# Nanobody variants against an EthD domain-containing protein

The target was an EthD domain-containing protein from Dothideomycetes: MAGAQVIVAYPRNKDSTFNKEYYLSTHMPLVAKYWKKHGLKSYAVTELQADAPYSYSVVMEFESYEGWGAAGGDANTKEVMEDIKNFSNEHPVLLHGNVIGRETV

The starting nanobody, numbered sequentially rather than by an antibody scheme, was: QWQLVESGGGLVQAGGSLRLSCTASGFTVRNSIIGWYRQTAGNEREWVAFITISNSTGYADSVKGRFTISRDNAKNTVYLQMNSLKPEDTAVYYCATFWTKPSASQSWGQGTPVTVSS

The predicted pose of the binder on its target:
Amino acid sequence: MAGAQVIVAYPRNKDSTFNKEYYLSTHMPLVAKYWKKHGLKSYAVTELQADAPYSYSVVMEFESYEGWGAAGGDANTKEVMEDIKNFSNEHPVLLHGNVIGRETV
Amino acid sequence: QWQLVESGGGLVQAGGSLRLSCTASGFTVRNSIIGWYRQTAGNEREWVAFITISNSTGYADSVKGRFTISRDNAKNTVYLQMNSLKPEDTAVYYCATFWTKPSASQSWGQGTPVTVSS
């Protein structure tokens, strides 16, 4: 099954802050706790190179786009969104879609 | 004071059509991800459709090809066109924002009931 991918990226500006230890130890475990039942299978967090216009990103793999949609409707998702202020002073960019190809090389 | 108000629900026979509206106040649908969800008594809310800030759309498998989500920025409204309705589409339909620039927040409307008779 192809699944769906959700990408969240945090902009890099002069005064941007990002608490990567909180993100990894607290925020992403909270996300996984609430969205596992909606088909969240894995996530990968990247510290981006210093010349990139974003400082941190996460790629989340969902079993299906329907599962991603269900995550958006979860009552607990409010808590996920409100937690952003605890690790970032930026409004992240959100990209999402169906996976239309997957290979191991 | 962000609000979403759903309208357009009603009673319709199987095979019929309805168009639901989700009108926002306090924020703009142009800068928001808006989703439609539905709920039957005793069950969890089920995702139906999304429209993104960039106008990409997605649909639950159960409604693909029958439902279409769209956005009218001038009216600050998102629509769900529901065609070829089936009794299993009977539910209270809600719209919600999952993501609104410049903030990440979640807001729900009060719902609009849809009944599809066989």

Structures and outcomes alike were computed rather than measured, with each effect inferred by comparing predicted interfaces.

1. The first design carried F98I, in the nanobody's CDR3, and it ranked worse than the starting sequence. The phenylalanine had rested against target W68, G72 and T77. With isoleucine, the complex could not be modelled with confidence, so there were no new contacts to interpret. A short, branched side chain may have been a poor substitute for a broad ring.

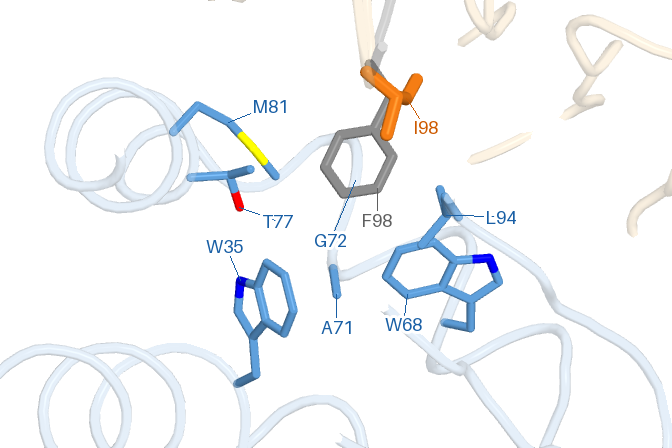
Close-up of F98I, with the old side chain in gray, the new one in orange and target residues, including W68, G72 and T77, in blue. These views use one predicted model apiece and draw its polar contacts as dashes; the text goes by what most predictions agree on, which may be fewer bonds.

2. With N31D, in CDR1, predicted binding was greatly improved. Neither asparagine nor aspartate kept steady contact with the target, so local contacts did not explain the gain. Elsewhere, binder S105 acquired hydrogen bonds to target K78 and E82, which suggested an indirect effect on how CDR3 sat. This design became the parent sequence.

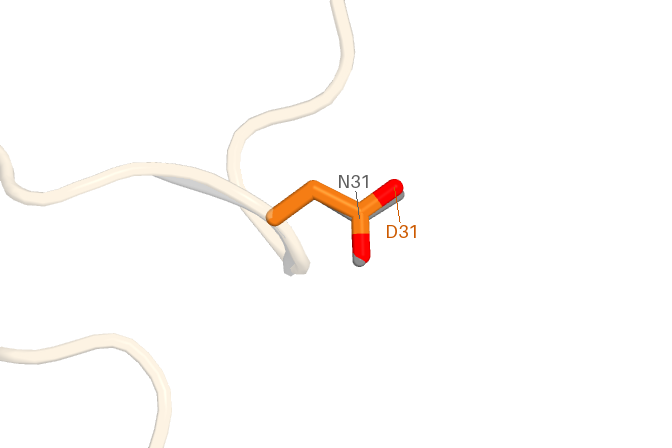
Close-up of N31D, with no target residue near enough to be drawn.

3. S105G, in CDR3, was disfavored by the calculation. The serine had hydrogen-bonded to target K78 and E82 and lain against E82, whereas glycine only grazed target M81. Binder W99 also lost contact with target H91. Removing the hydroxyl probably left these charged helix residues without a useful polar partner, and serine was kept.

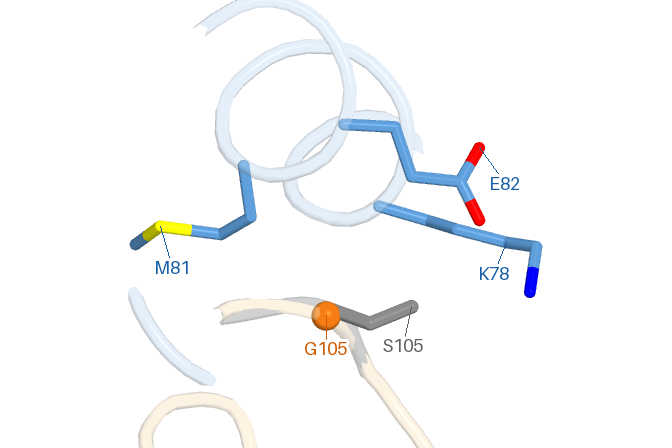
Close-up of S105G with target K78, M81 and E82.

4. The CDR3 pair P102G/Q106Y ranked far worse than the parent sequence. Glycine preserved the backbone hydrogen bond from position 102 to target H91. Glutamine 106 had bonded to the backbone of target G72 and D74; tyrosine held on to D74 and leaned on T77 and K78, but gave up G72. Binder S105 lost its hydrogen bonds and W99 its contact with target H91, although binder I33 gained packing against target L94. The design could not apportion the cost between its mutations.

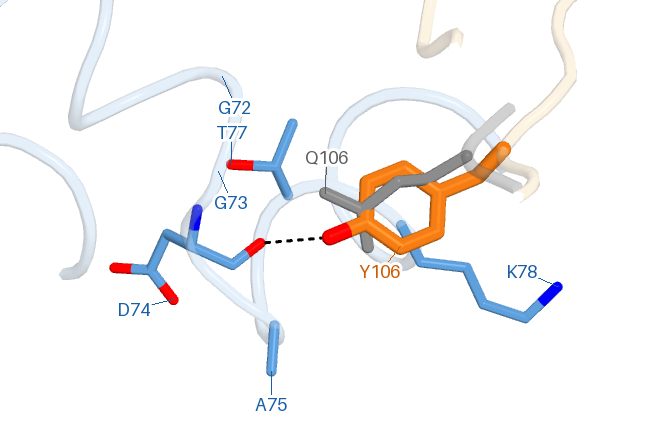
Close-up of Q106Y with target G72, D74, T77 and K78.

5. I33L, in CDR1, left predicted binding essentially unchanged. Isoleucine had only brushed target L94 and H96, on a strand, while leucine settled more fully against H96. Meanwhile binder W99 lost its contact with target H91. Either aliphatic side chain seemed acceptable here, and the parent sequence kept isoleucine.

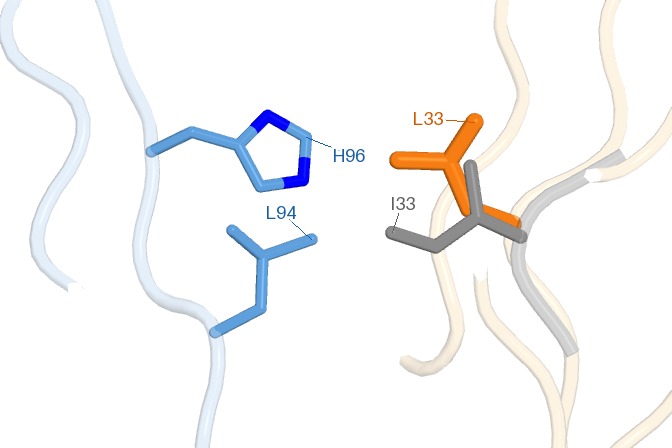
Close-up of I33L with target L94 and H96.

6. Q106W, made alone in CDR3, underperformed in silico by a wide margin. Tryptophan lay against target T77 and K78 but did not reproduce glutamine's hydrogen bonds to the G72 and D74 backbone. Binder S105 lost its hydrogen bonds too, and A104 came away from target M81; a new backbone bond from binder S103 to target H91 did not compensate. The site appeared to need a slender polar amide more than a large surface.

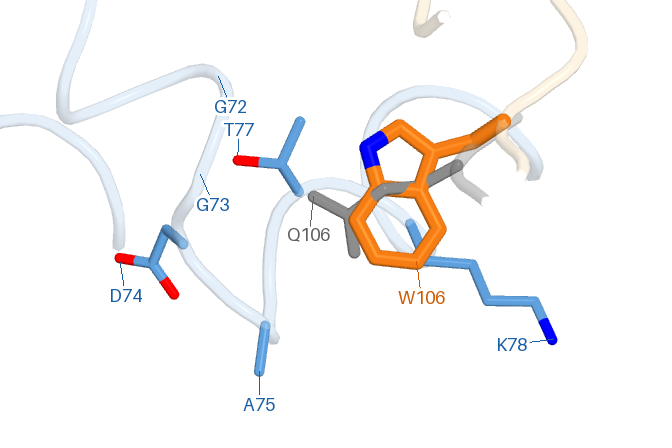
Close-up of Q106W with target G72, D74, T77 and K78.

7. N55G/G58A changed CDR2 and outperformed the parent sequence in silico. Position 55 had no lasting target contact before or after. At position 58, alanine's methyl group turned a glancing approach to target Y65 into packing, a plausible source of the gain, although neither mutation was tested alone. Binder S105 lost its hydrogen bond to target K78 along the way. Both mutations were carried forward.

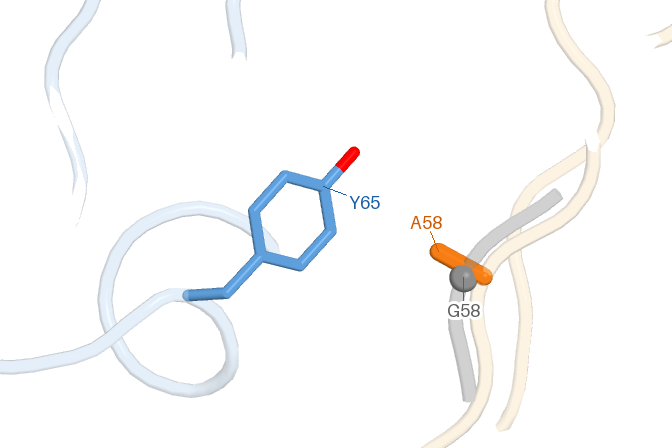
Close-up of G58A with target Y65.

8. Back in CDR3, F98L sharply reduced predicted binding. Leucine still met target W68 and G72 but no longer reached M81. Binder A104 also lost target M81, and S105 parted from target E82. New contacts, from binder Y37 to target G72 and from the binder T100 backbone to target H91, were not enough. Together with F98I, this suggested that hydrophobicity alone could not replace the size and shape of the ring, and phenylalanine stayed.

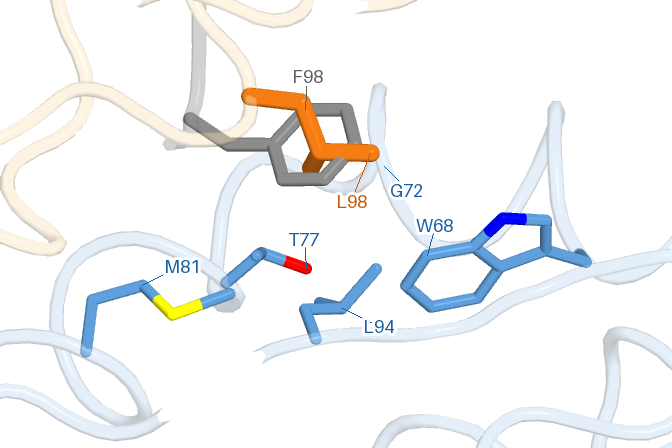
Close-up of F98L with target W68, G72 and M81.

9. The next design introduced P102S in CDR3 and was favored by the calculation. Proline had made a backbone hydrogen bond to target H91. Serine hardly touched that residue, but the backbone of binder T100 now bonded to it. Releasing proline's constraint may have let the loop meet the histidine in a more comfortable conformation. The mutation joined the parent sequence.

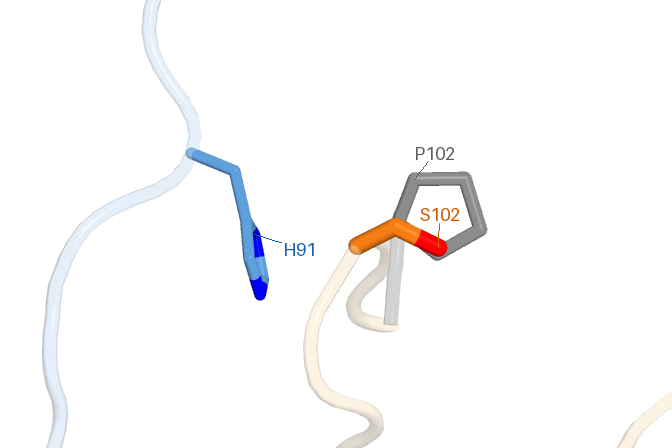
Close-up of P102S with target H91.

10. A58S/K101A, spanning CDR2 and CDR3, ranked level with the parent sequence. Serine sat against target Y65 as alanine had. At position 101, lysine's faint contact with target H91 gave way to a backbone hydrogen bond from alanine. Both mutations seemed tolerated, though opposing effects could have cancelled, and neither was retained.

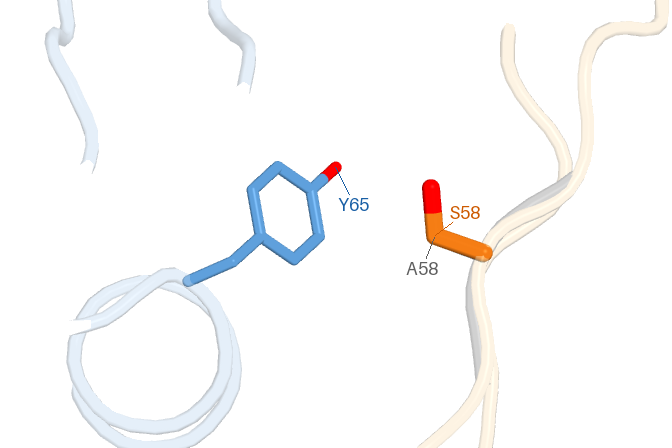
Close-up of A58S with target Y65.

11. I33S, in CDR1, underperformed in silico. In this parent sequence isoleucine packed against target H96, whereas serine made no consistent contact with the target. Since leucine had been tolerated, the position seemed to need a nonpolar side chain long enough to reach the strand. Isoleucine remained.

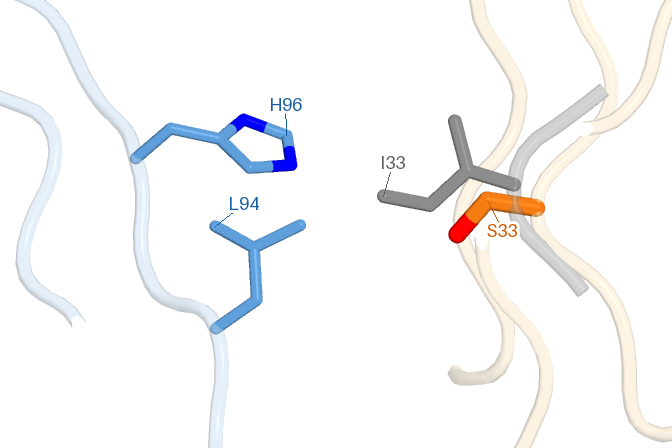
Close-up of I33S with target L94 and H96.

12. With A58T, in CDR2, predicted binding was about the same. Threonine, like alanine, rested on target Y65. Its extra bulk and hydroxyl brought no new partner, suggesting that a small side chain already supplied what this contact could offer. Alanine was kept.

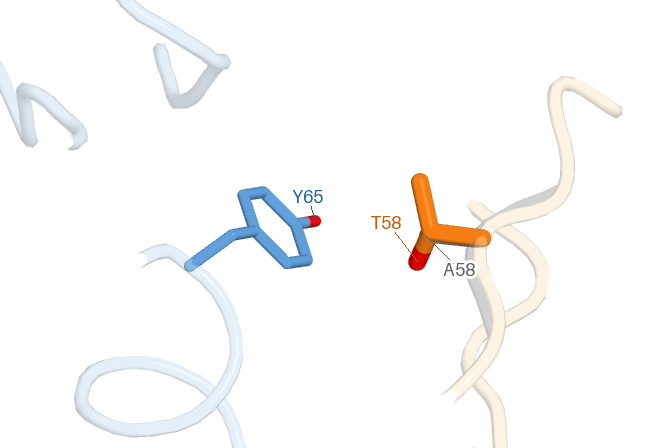
Close-up of A58T with target Y65.

13. K101T, in CDR3, was neither favored nor disfavored by the calculation. Lysine and threonine each made only marginal contact with target H91. The lysine's length and positive charge therefore appeared to matter little to the interface, and the parent sequence stood.

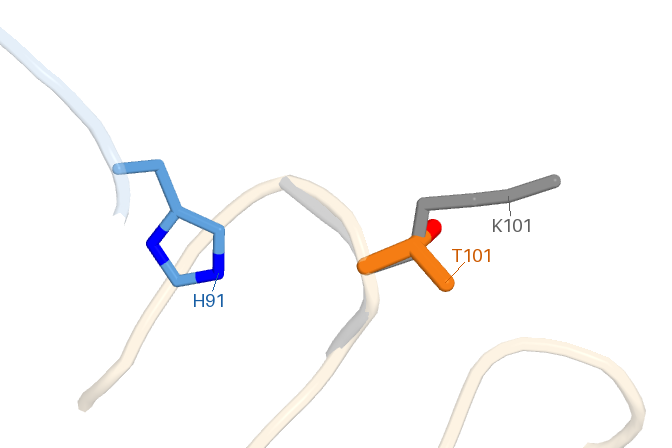
Close-up of K101T with target H91.

14. Combining K101A/Q106Y in CDR3 greatly reduced predicted binding. Alanine again made a backbone hydrogen bond to target H91. Tyrosine again bonded to target D74 and lay along T77 and K78, without glutamine's bond to G72. Binder S105 lost target E82 and binder W99 lost target I84, while binder A60 gained contact with target E66. Because K101A had been tolerated alongside A58S, Q106Y was the likelier cause.

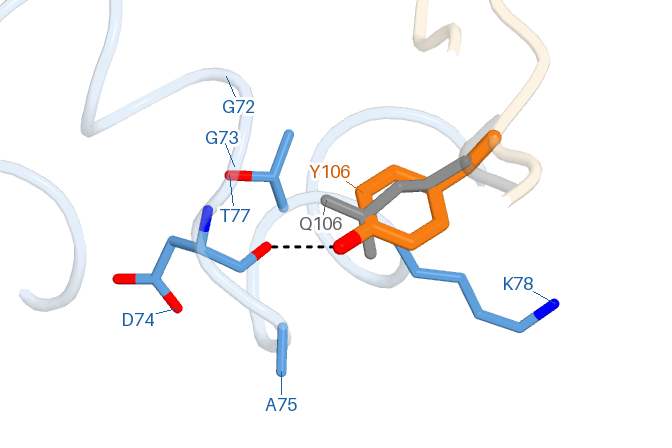
Close-up of Q106Y with target G72, D74, T77 and K78.

15. Q106T put a smaller polar residue at the same CDR3 position, and it ranked worse. Threonine stayed against target K78 but lost the hydrogen bonds to the G72 and D74 backbone. The contacts of binder W99 with target I84 and binder S105 with target E82 also disappeared. Polarity was apparently insufficient without glutamine's reach, and glutamine was retained.

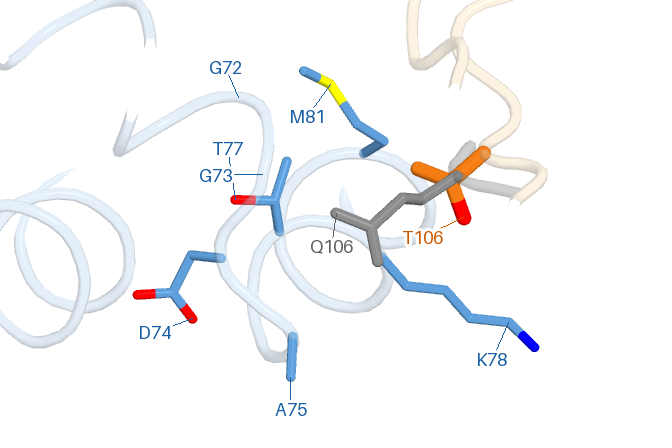
Close-up of Q106T with target G72, D74 and K78.

16. F50M, in CDR2, performed on a par with the parent sequence in silico. Phenylalanine had packed against target Y65, W68 and G69, while methionine only skimmed Y65, G69 and H96. The thinner contacts did not explain the even result, though they hinted that this ring mattered less than that of binder F98. The mutation was not adopted.

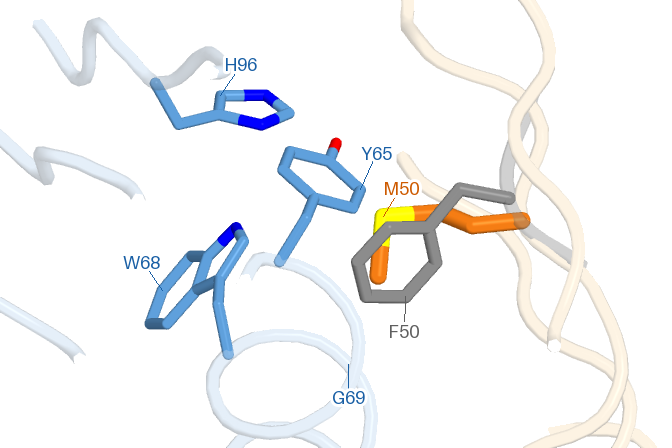
Close-up of F50M with target Y65, W68, G69 and H96.

17. W99L/Q106T, both in CDR3, was strongly disfavored by the calculation. Tryptophan had spanned target M81, I84, H91, P92 and L94, of which leucine retained just L94. Threonine lacked glutamine's bonds to the target backbone and only brushed T77, K78 and M81. Binder S103 also lost its backbone bond to target H91, and S105 its packing against target E82. Q106T alone had cost less, which suggested that removing the broad indole added to the damage.

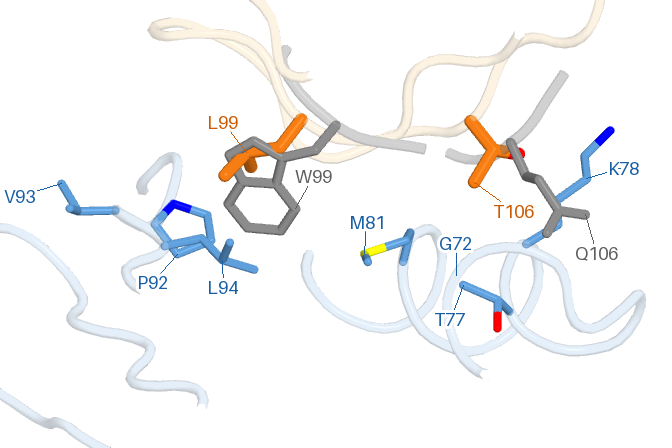
Close-up of W99L/Q106T with target G72, K78, M81, P92 and L94.

18. T52S, in CDR2, made no appreciable difference to predicted binding. Threonine and serine both lay at the edge of contact with target H96, so the methyl group that distinguished them seemed to contribute little. Threonine stayed.

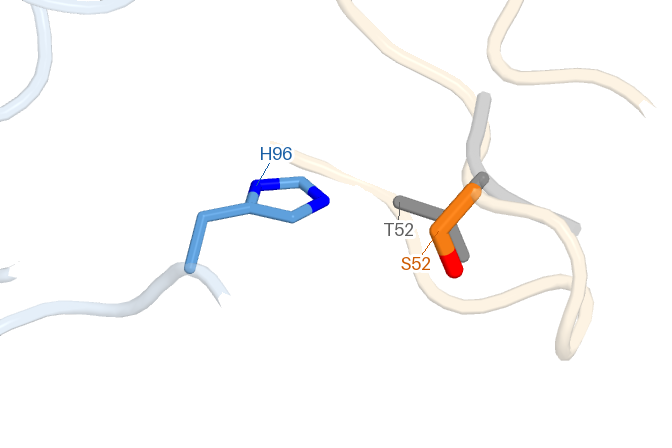
Close-up of T52S with target H96.

19. S103A, in CDR3, ranked about the same as the parent sequence. The hydrogen bond to target H91 came from this residue's backbone, and alanine preserved it. The serine hydroxyl thus appeared dispensable, but removing it offered no advantage, and the mutation was not kept.

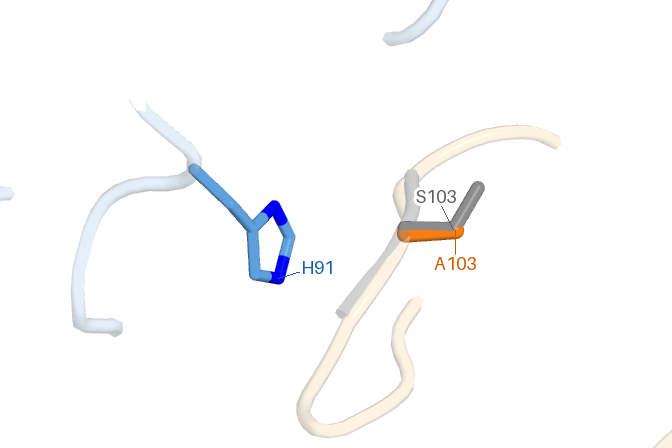
Close-up of S103A with target H91.

The best design overall carried N31D/N55G/G58A/P102S. It ranked far better than the starting nanobody, and its interface was predicted with confidence.

Its sequence was: QWQLVESGGGLVQAGGSLRLSCTASGFTVRDSIIGWYRQTAGNEREWVAFITISGSTAYADSVKGRFTISRDNAKNTVYLQMNSLKPEDTAVYYCATFWTKSSASQSWGQGTPVTVSS

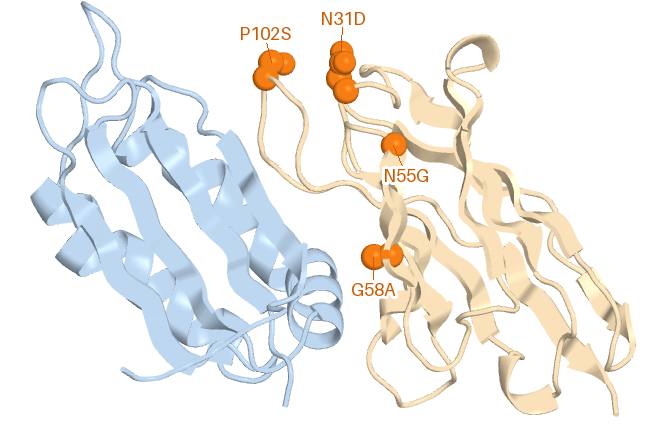
The whole final complex, with the target in pale blue, the binder in pale orange and the side chains that differ from the start as orange spheres.

Against this target, the predictions chiefly favored a CDR3 that combined aromatic packing with well-placed hydrogen bonds. Binder F98 covered target W68, G72 and M81, while binder W99, changed only in a pair, stretched from target M81 to L94. Glutamine at binder position 106 reached the backbone of target G72 and D74, and serine at 105 partnered target E82. The loop met target H91 largely through its backbone, with latitude in the side chains at 101 and 103 and a preference for serine over proline at 102.

Elsewhere on the binder, the calculation favored aspartate over asparagine at 31, despite no steady contact, and isoleucine or leucine at 33. Alanine at 58, facing target Y65, was favored together with glycine at 55, and other small side chains at 58 did about as well. Binder positions 50 and 52 tolerated conservative changes. Framework residues Y37, W47 and W108 lay along the target helix running from Y65 to G73, and binder E44 formed a salt bridge with target K37, but none of these was varied.

The predictions argued against replacing the binder's CDR3 aromatics with smaller aliphatic residues, reducing position 33 to serine or 105 to glycine, and exchanging Q106 for either a bulky ring or a shorter polar side chain.